Nanobody design against the ribosome assembly RNA-binding protein YhbY

A leucine in the C-terminal tail of YhbY, from an Eisenbacteria bacterium, marked this site, lying between a lysine and the acidic end of the chain. All structures and binding outcomes here came from computation, and none was measured.

Target sequence: MTDSASAAPNRFGLTGKDKRHLRSLGNQMRPAVMIGQEGLTDAVFRAIDQAHRGNELIKLKILEPGDVDRKAIARELDDRSDSQVVGMVGGTILLYRRKKEPKILLPSKDVE

Starting nanobody: EVQLVESGGGLVQAGGSLRLSCVASGIMDDVNQYAWYRQPPGNERDWVATIGKDGSRYADSVKGRFTVSRDNAKNTLYLQMNSLEPEDTATYYCWDLVNQIWGQGTLVTVSS

Structure prediction before any mutation:
Amino acid sequence: MTDSASAAPNRFGLTGKDKRHLRSLGNQMRPAVMIGQEGLTDAVFRAIDQAHRGNELIKLKILEPGDVDRKAIARELDDRSDSQVVGMVGGTILLYRRKKEPKILLPSKDVE
Amino acid sequence: EVQLVESGGGLVQAGGSLRLSCVASGIMDDVNQYAWYRQPPGNERDWVATIGKDGSRYADSVKGRFTVSRDNAKNTLYLQMNSLEPEDTATYYCWDLVNQIWGQGTLVTVSS
């Protein structure tokens, strides 16, 4: 019996507090990328890369969430992108991609 | 709809100071983070500083000279710029992270 449902890689060293902060920021953000019934196509990955040019934190929306396996999508995003999934709520997924000069304040690094 | 309007730019001698303002048309949320960017003539926008509820972060080029602050009662973000240098010449923009909205910019020119 294996218990390695692979934990998403912690590619950016985020603490639990960091992830809660990012989810709090993302709560009211508009989706930047839509995922259709075809799932994670090459076009979706290109849209993700484009959205990240402007923002370290972006939100994806699954248009028909009942038709797709959201956990499988999140795992594939963690496995195959330079981003890290930091939250999932309903039909939305929150992606973080740290930039060389990060602009988002994180509790682990930026508490005054 | 949130809109951001920067003001306070102008011409200043090297070594001088300016204070920029960014007024938001909506209520500034404590959870949100706000940033200043600048675009030197003929160059890309560069991150300057970010402020959140509990802290701020600055680009290395402005640390110790610039201070970001906010007044939630006035829905206003400030950038105090001291010890200005000619390389600080740029159009300065404010940025609302959650709403992903830029202001129109205010020009700062620092003369030798």

Numbering is sequential along each chain, without an antibody scheme. That leucine, target Leu105, initially met binder Gln33 in CDR1 and Thr50 in CDR2, while Leu97 and Val98 in CDR3 rested on the target's helical Leu25. Every mutation was in the binder, and each variant was compared with its parent, the best design up to that point.

The Asp54→Lys and Arg57→Tyr variant's predicted engagement with the target faded, and it could not be placed reliably. In the parent's CDR2, Asp54 made a backbone hydrogen bond with target Glu112, while Arg57 formed a salt bridge with target Asp110 and bonded to the Pro102 backbone. Tyrosine cannot supply that charge, a possible cause of the decline.

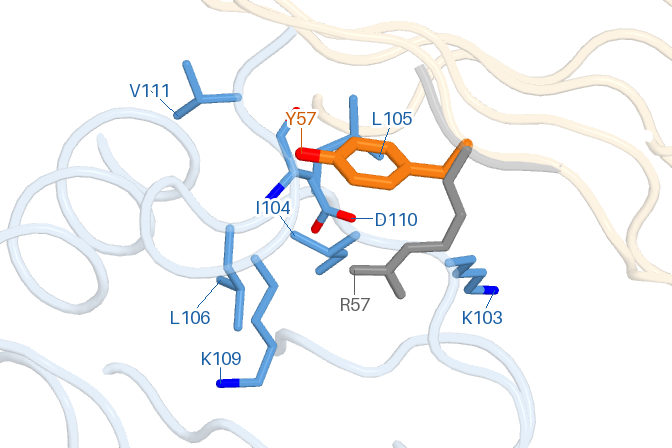
Arg57→Tyr overlaid on the parent's pose near target Leu105 and Asp110, with the old side chain gray, the new one orange and target residues blue. Throughout, dashed lines are the polar contacts of just the one model drawn; the description keeps to bonds found in a majority of the models.

Gln33→Asn with Leu97→Phe appeared detrimental to predicted binding. Gln33 had hydrogen-bonded to target His21 and the Leu105 backbone, and Leu97 had lain against target Leu25 and Ile104. The shorter asparagine may have fallen short of its partners, but no dependable pose emerged to show this.

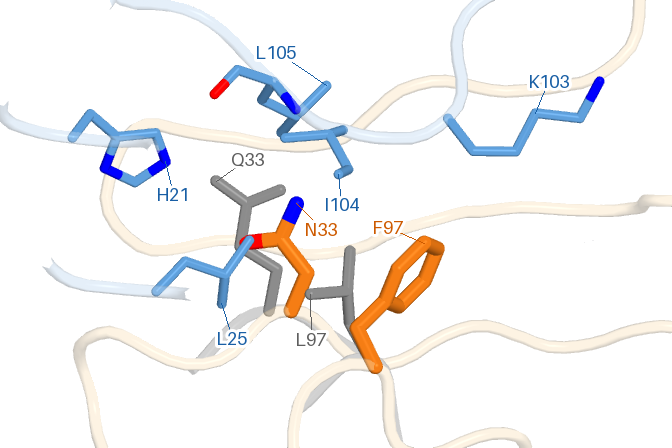
Gln33→Asn and Leu97→Phe near target His21, Leu25, Ile104 and Leu105.

For Val31→Gly with Arg57→Gly, the computed binding outlook was negative, and the placement was uncertain. Glycine left no side chain for the CDR1 contact with target Ser24 or the salt bridge to target Asp110, and may also have made both loops floppier. The starting design remained the parent.

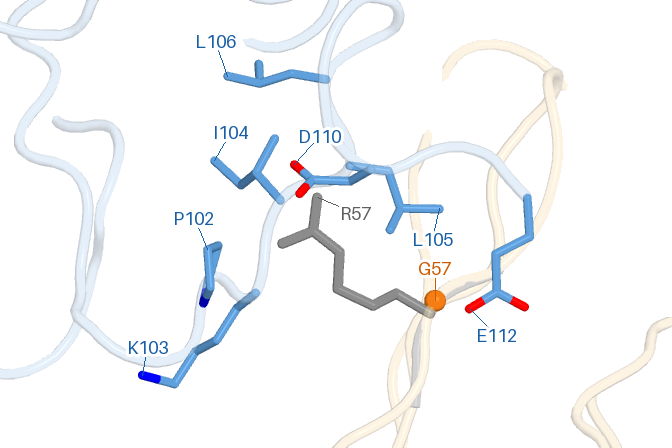
Arg57→Gly near target Pro102, Leu105 and Asp110.

The takeaway for Val31→Ile with Leu97→Trp was that predicted binding improved greatly. Ile31 only brushed target His21 and Leu25, whereas valine had rested on Ser24. Trp97 kept leucine's partners, target Leu25 and Ile104, and its broad ring plausibly covered them more fully. Binder Val98 lost target Gln28, but binder Asn99 bonded to it, and binder Gln100 and Arg57 gained contact with target Met29 and Leu105, respectively. Both mutations were carried forward.

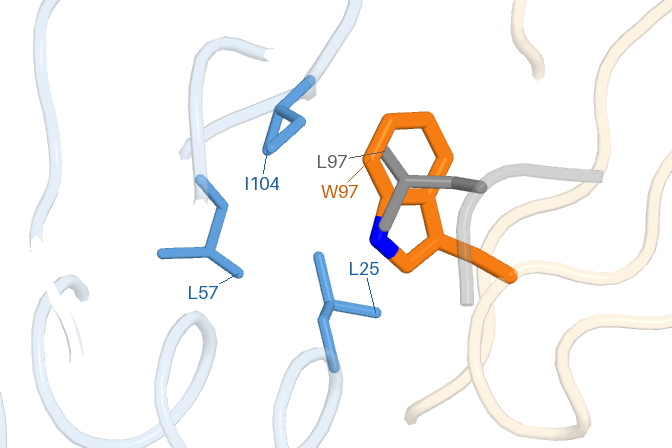
Leu97→Trp among target Leu25, Leu57 and Ile104.

With Thr50→Ile and Gly55→Arg, both in CDR2, the binder's modelled hold tightened. Ile50 gave up threonine's hydrogen bond to the target Lys103 backbone and lay against Lys103 and Leu105, while binder Gln33 picked up a bond to that backbone and released target His21. Gly55 had scarcely met the tail, but arginine stretched along target Pro107, Asp110 and Glu112 and bonded to the Asp110 backbone. A long cation seemed well suited to this acidic stretch. This variant became the parent.

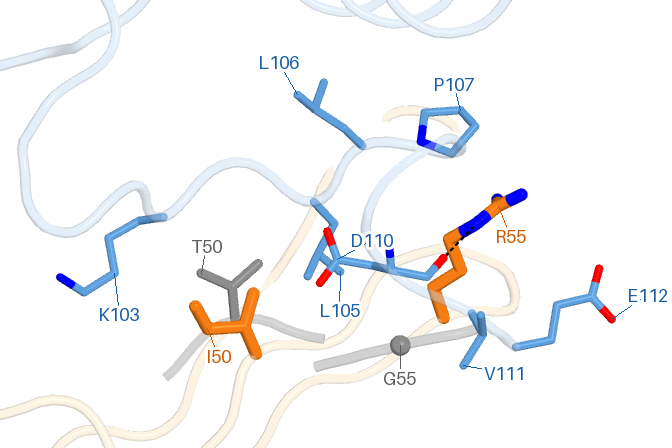
Gly55→Arg and Thr50→Ile beside target Lys103, Leu105, Pro107, Asp110 and Glu112.

It was through Ile50→Thr and Trp97→Leu that the binder was next modified, and its predicted affinity fell sharply. Thr50 recovered its backbone bond but lost the packing against target Lys103. In this parent, Trp97 had spanned target Leu25, Met29, Asn55, Leu57 and Ile104, of which leucine reached only Leu25 and Ile104. Reduced nonpolar burial probably mattered, although the two reversions could not be weighed separately.

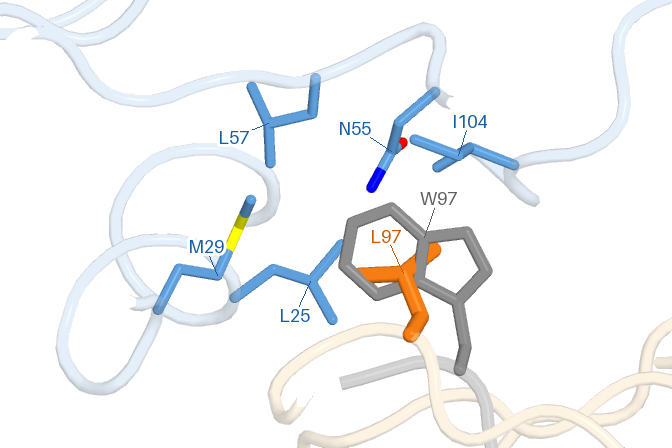
Trp97→Leu among target Leu25, Met29, Asn55, Leu57 and Ile104.

The Ile50→Glu and Arg57→Asp variant's computed engagement weakened greatly, leaving no trustworthy pose. Glutamate put a charge where isoleucine had covered target Leu105, and aspartate reversed the charge that had paired with target Asp110. Both seemed poor matches for a greasy patch bordered by acids.

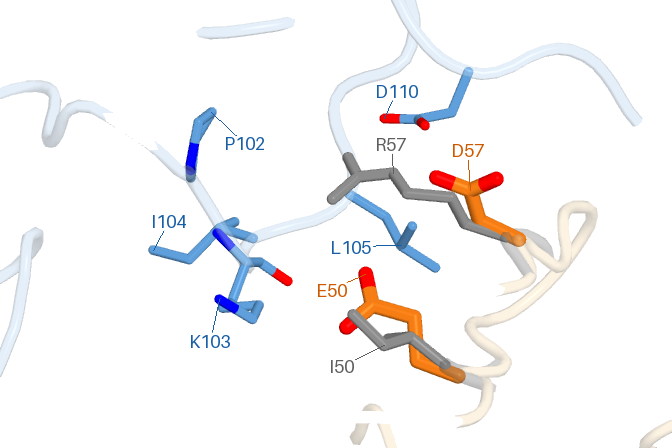
Arg57→Asp and Ile50→Glu overlaid on the parent's pose near target Lys103, Leu105 and Asp110.

Ile31→Lys with Asp54→Phe appeared highly detrimental to modelled binding, and the complex was poorly defined. Ile31 had settled against target Ser24 and Leu25, where a charged lysine might be awkward. Asp54 had sat near the like charge of target Glu112, yet any relief from removing it did not rescue the pair.

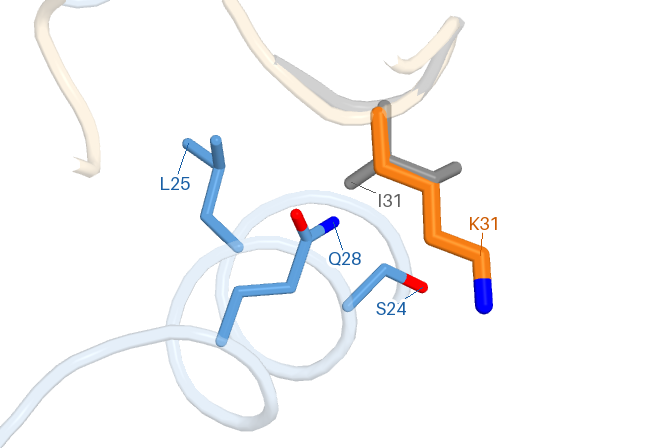
Ile31→Lys overlaid on the parent's pose near target Ser24, Leu25 and Gln28.

For Asp29→His in CDR1 with Ser56→Arg in CDR2, the predicted binding outlook was positive. His29 lost aspartate's hydrogen bond to target Gln28 and merely grazed it. Arg56 skimmed target Val111, much as serine had skimmed Leu105. These contacts did not explain the gain. Binder Arg55, however, added contact with Val111 and a salt bridge to target Glu112, and the more positive net charge may have suited the tail. Both mutations joined the parent.

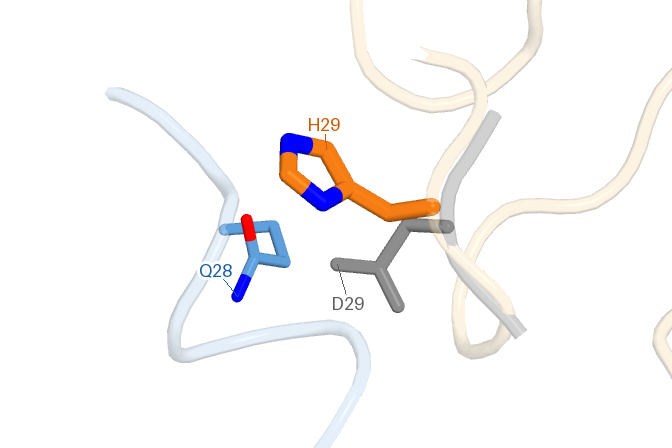
Asp29→His beside target Gln28.

The takeaway for Ile31→Leu with Gln33→Met was that predicted binding deteriorated badly, with no reliable placement. Gln33 had bonded to the backbone of target Lys103 and Leu105, which methionine, though similar in length, has no amide to do. Leucine also changed the branching of the side chain facing target Ser24 and Leu25.

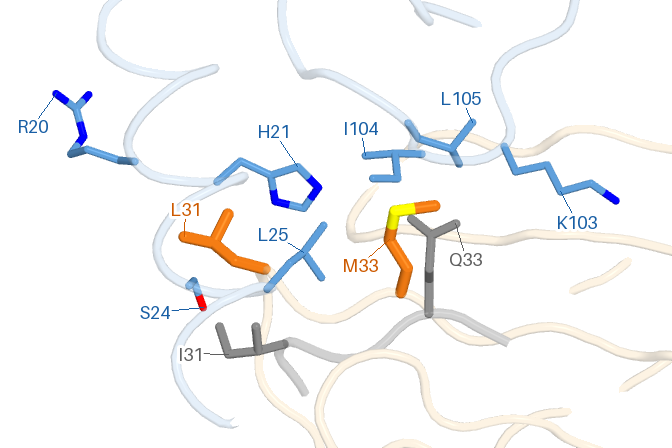
Gln33→Met and Ile31→Leu near target Ser24, Leu25, Lys103 and Leu105.

With Ile50→Thr and Arg55→His, the computed hold loosened considerably. Thr50 again traded packing against target Lys103 for a backbone bond. His55 bonded to the backbone of target Asp110 and Glu112, but lost Pro107 and the Glu112 salt bridge. Extra hydrogen bonds apparently could not replace nonpolar contact and a full positive charge.

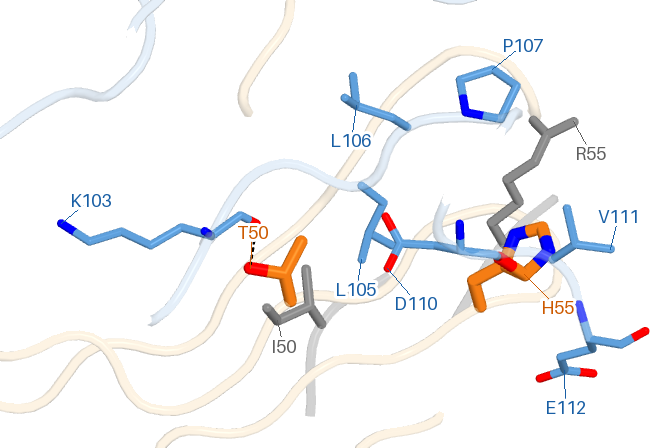
Arg55→His and Ile50→Thr beside target Lys103, Pro107, Asp110 and Glu112.

Gly52→Ala and Arg55→Glu were the next changes to CDR2, and predicted affinity dropped steeply. Ala52 pressed on target Leu105, which glycine had hardly reached. Glu55 touched Leu105 and Asp110 but lost Pro107, Val111 and Glu112. Placing an acid beside the acidic tail was the likelier cause, although alanine was never tested alone.

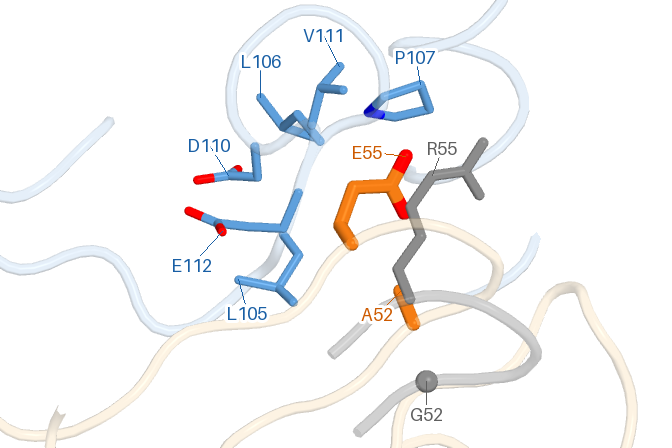
Arg55→Glu and Gly52→Ala beside target Leu105, Asp110 and Glu112.

The Gly52→Asp and Arg57→Thr variant's modelled engagement faded markedly, and its position was unresolved. Aspartate brought a charge close to target Leu105. Threonine, short and neutral, was unlikely to replace Arg57, which had bridged to target Asp110 and bonded to the backbone of Pro102 and Ile104.

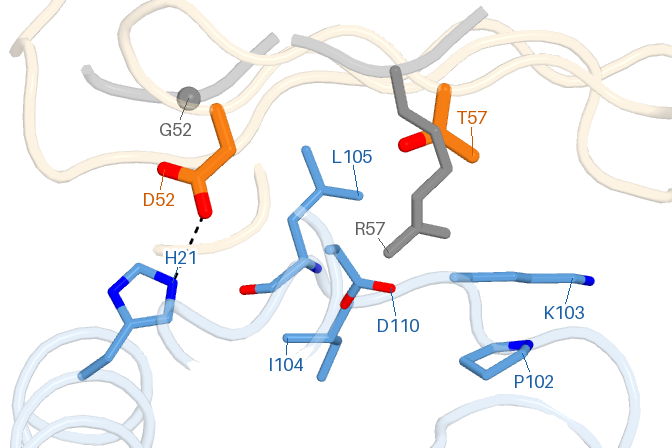
Arg57→Thr and Gly52→Asp near target Pro102, Ile104, Leu105 and Asp110.

Ile50→Tyr with Arg55→Phe appeared very damaging to predicted binding and gave no credible pose. Tyrosine may have been too bulky for isoleucine's place against target Lys103 and Leu105, and phenylalanine offered no charge for target Glu112.

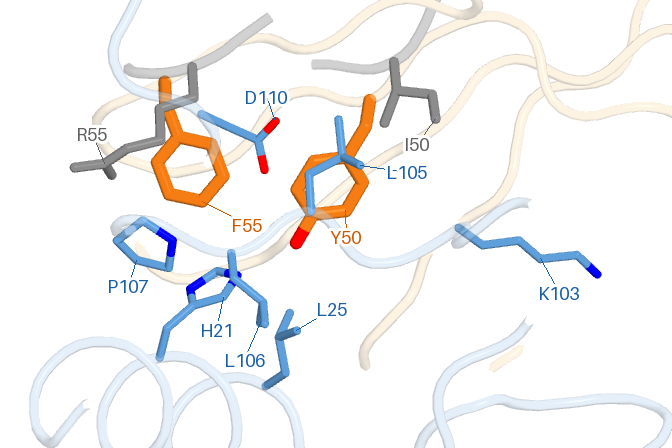
Arg55→Phe and Ile50→Tyr near target Lys103, Leu105, Pro107 and Asp110.

For Ile31→Leu with Arg55→Gly, the computed binding outlook was strongly negative. Leu31 made only glancing contact with target His21, Ser24 and Leu25, and Gly55 stood almost clear of the tail. Binder Asp54 regained a backbone bond to target Glu112, which seemingly could not offset weaker contact at both ends of the site.

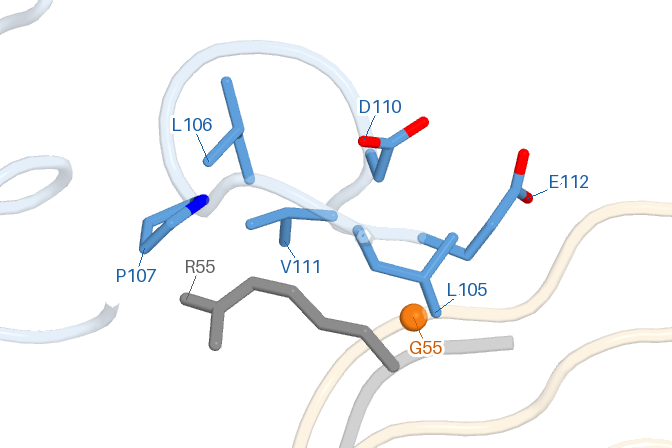
Arg55→Gly beside target Pro107, Asp110, Val111 and Glu112.

The takeaway for Ile50→Tyr with Gln100→Ser was that predicted binding deteriorated severely. The binder adopted a different pose, with Tyr50 leaving target Lys103 to meet Leu105, Val111 and Glu112 and bond to the Glu112 backbone. In CDR3, Ser100 lost glutamine's hydrogen bond to target Asn55 and found no lasting partner. The shift again suggested that tyrosine did not fit the original arrangement.

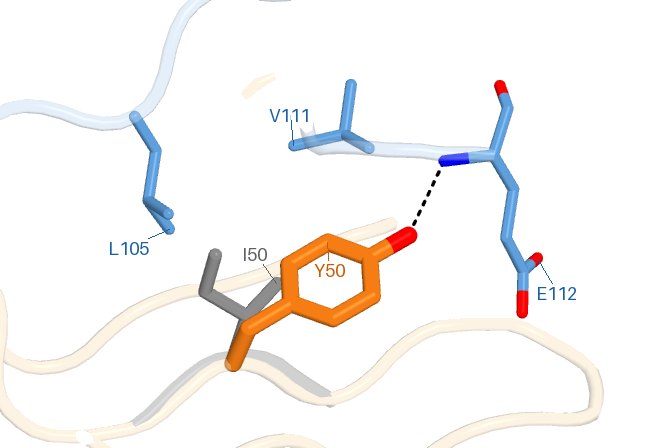
Ile50→Tyr near target Leu105, Val111 and Glu112, with the parent overlaid on the new pose.

With Gln33→Asn and Arg55→Leu, the predicted hold slackened greatly. Asn33 kept the bond to the target Lys103 backbone but lost Ile104 and the Leu105 backbone bond. Leu55 made broad contact from target Leu105 to Glu112, yet without arginine's salt bridge or backbone bond. Nonpolar coverage apparently did not make up for the missing polar links.

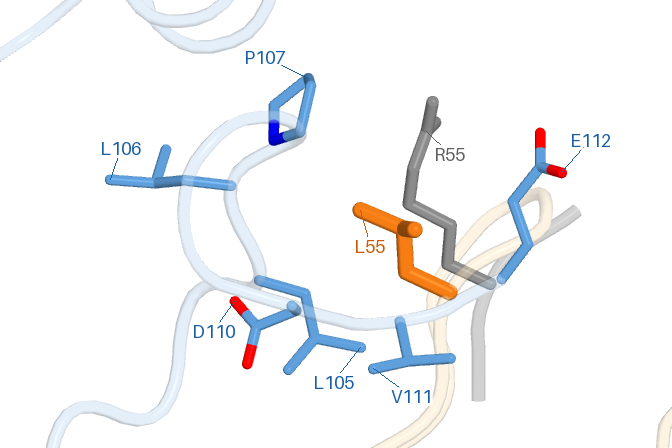
Arg55→Leu beside target Leu105, Pro107, Asp110 and Glu112.

The best design carried Asp29→His, Val31→Ile, Thr50→Ile, Gly55→Arg, Ser56→Arg and Leu97→Trp. It was predicted to bind far better than the start, with a confidently modelled interface.

Final nanobody: EVQLVESGGGLVQAGGSLRLSCVASGIMHDINQYAWYRQPPGNERDWVAIIGKDRRRYADSVKGRFTVSRDNAKNTLYLQMNSLEPEDTATYYCWDWVNQIWGQGTLVTVSS

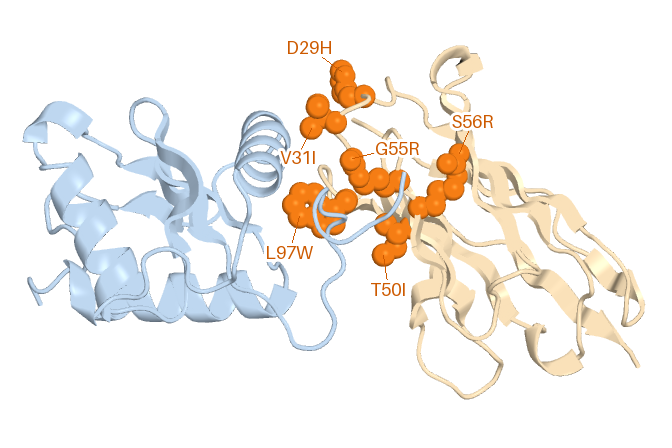
The whole final complex, with the target pale blue, the binder pale orange and side chains that differ from the start as orange spheres.

The predictions favored a binder that held both the target's nonpolar patch and its tail, though paired mutations left each residue's share an inference. On the patch, they favored a large aromatic at binder position 97, tryptophan over target Leu25, Met29, Leu57 and Ile104, with Ile31 against target Ser24 and Leu25. Along the tail, they favored Ile50 against target Lys103 and Leu105, and the long amide of Gln33 to reach those residues' backbone. At the acidic end, they favored arginines at binder positions 55 and 57, paired with target Glu112 and Asp110, respectively. Framework Trp47, against target Glu101 and Lys103, and Gln100, bonded to target Asn55, supported the edges.

The predictions argued against acids at binder positions 50, 52, 55 and 57, and against giving up either salt-bridging arginine. Variants with tyrosine at 50, asparagine or methionine at 33, or glycine, leucine or lysine at 31 also fared worse. Binder Asp46 and Asp54 remained near the like charges of target Glu101 and Glu112, but no variant showed that removing them would help.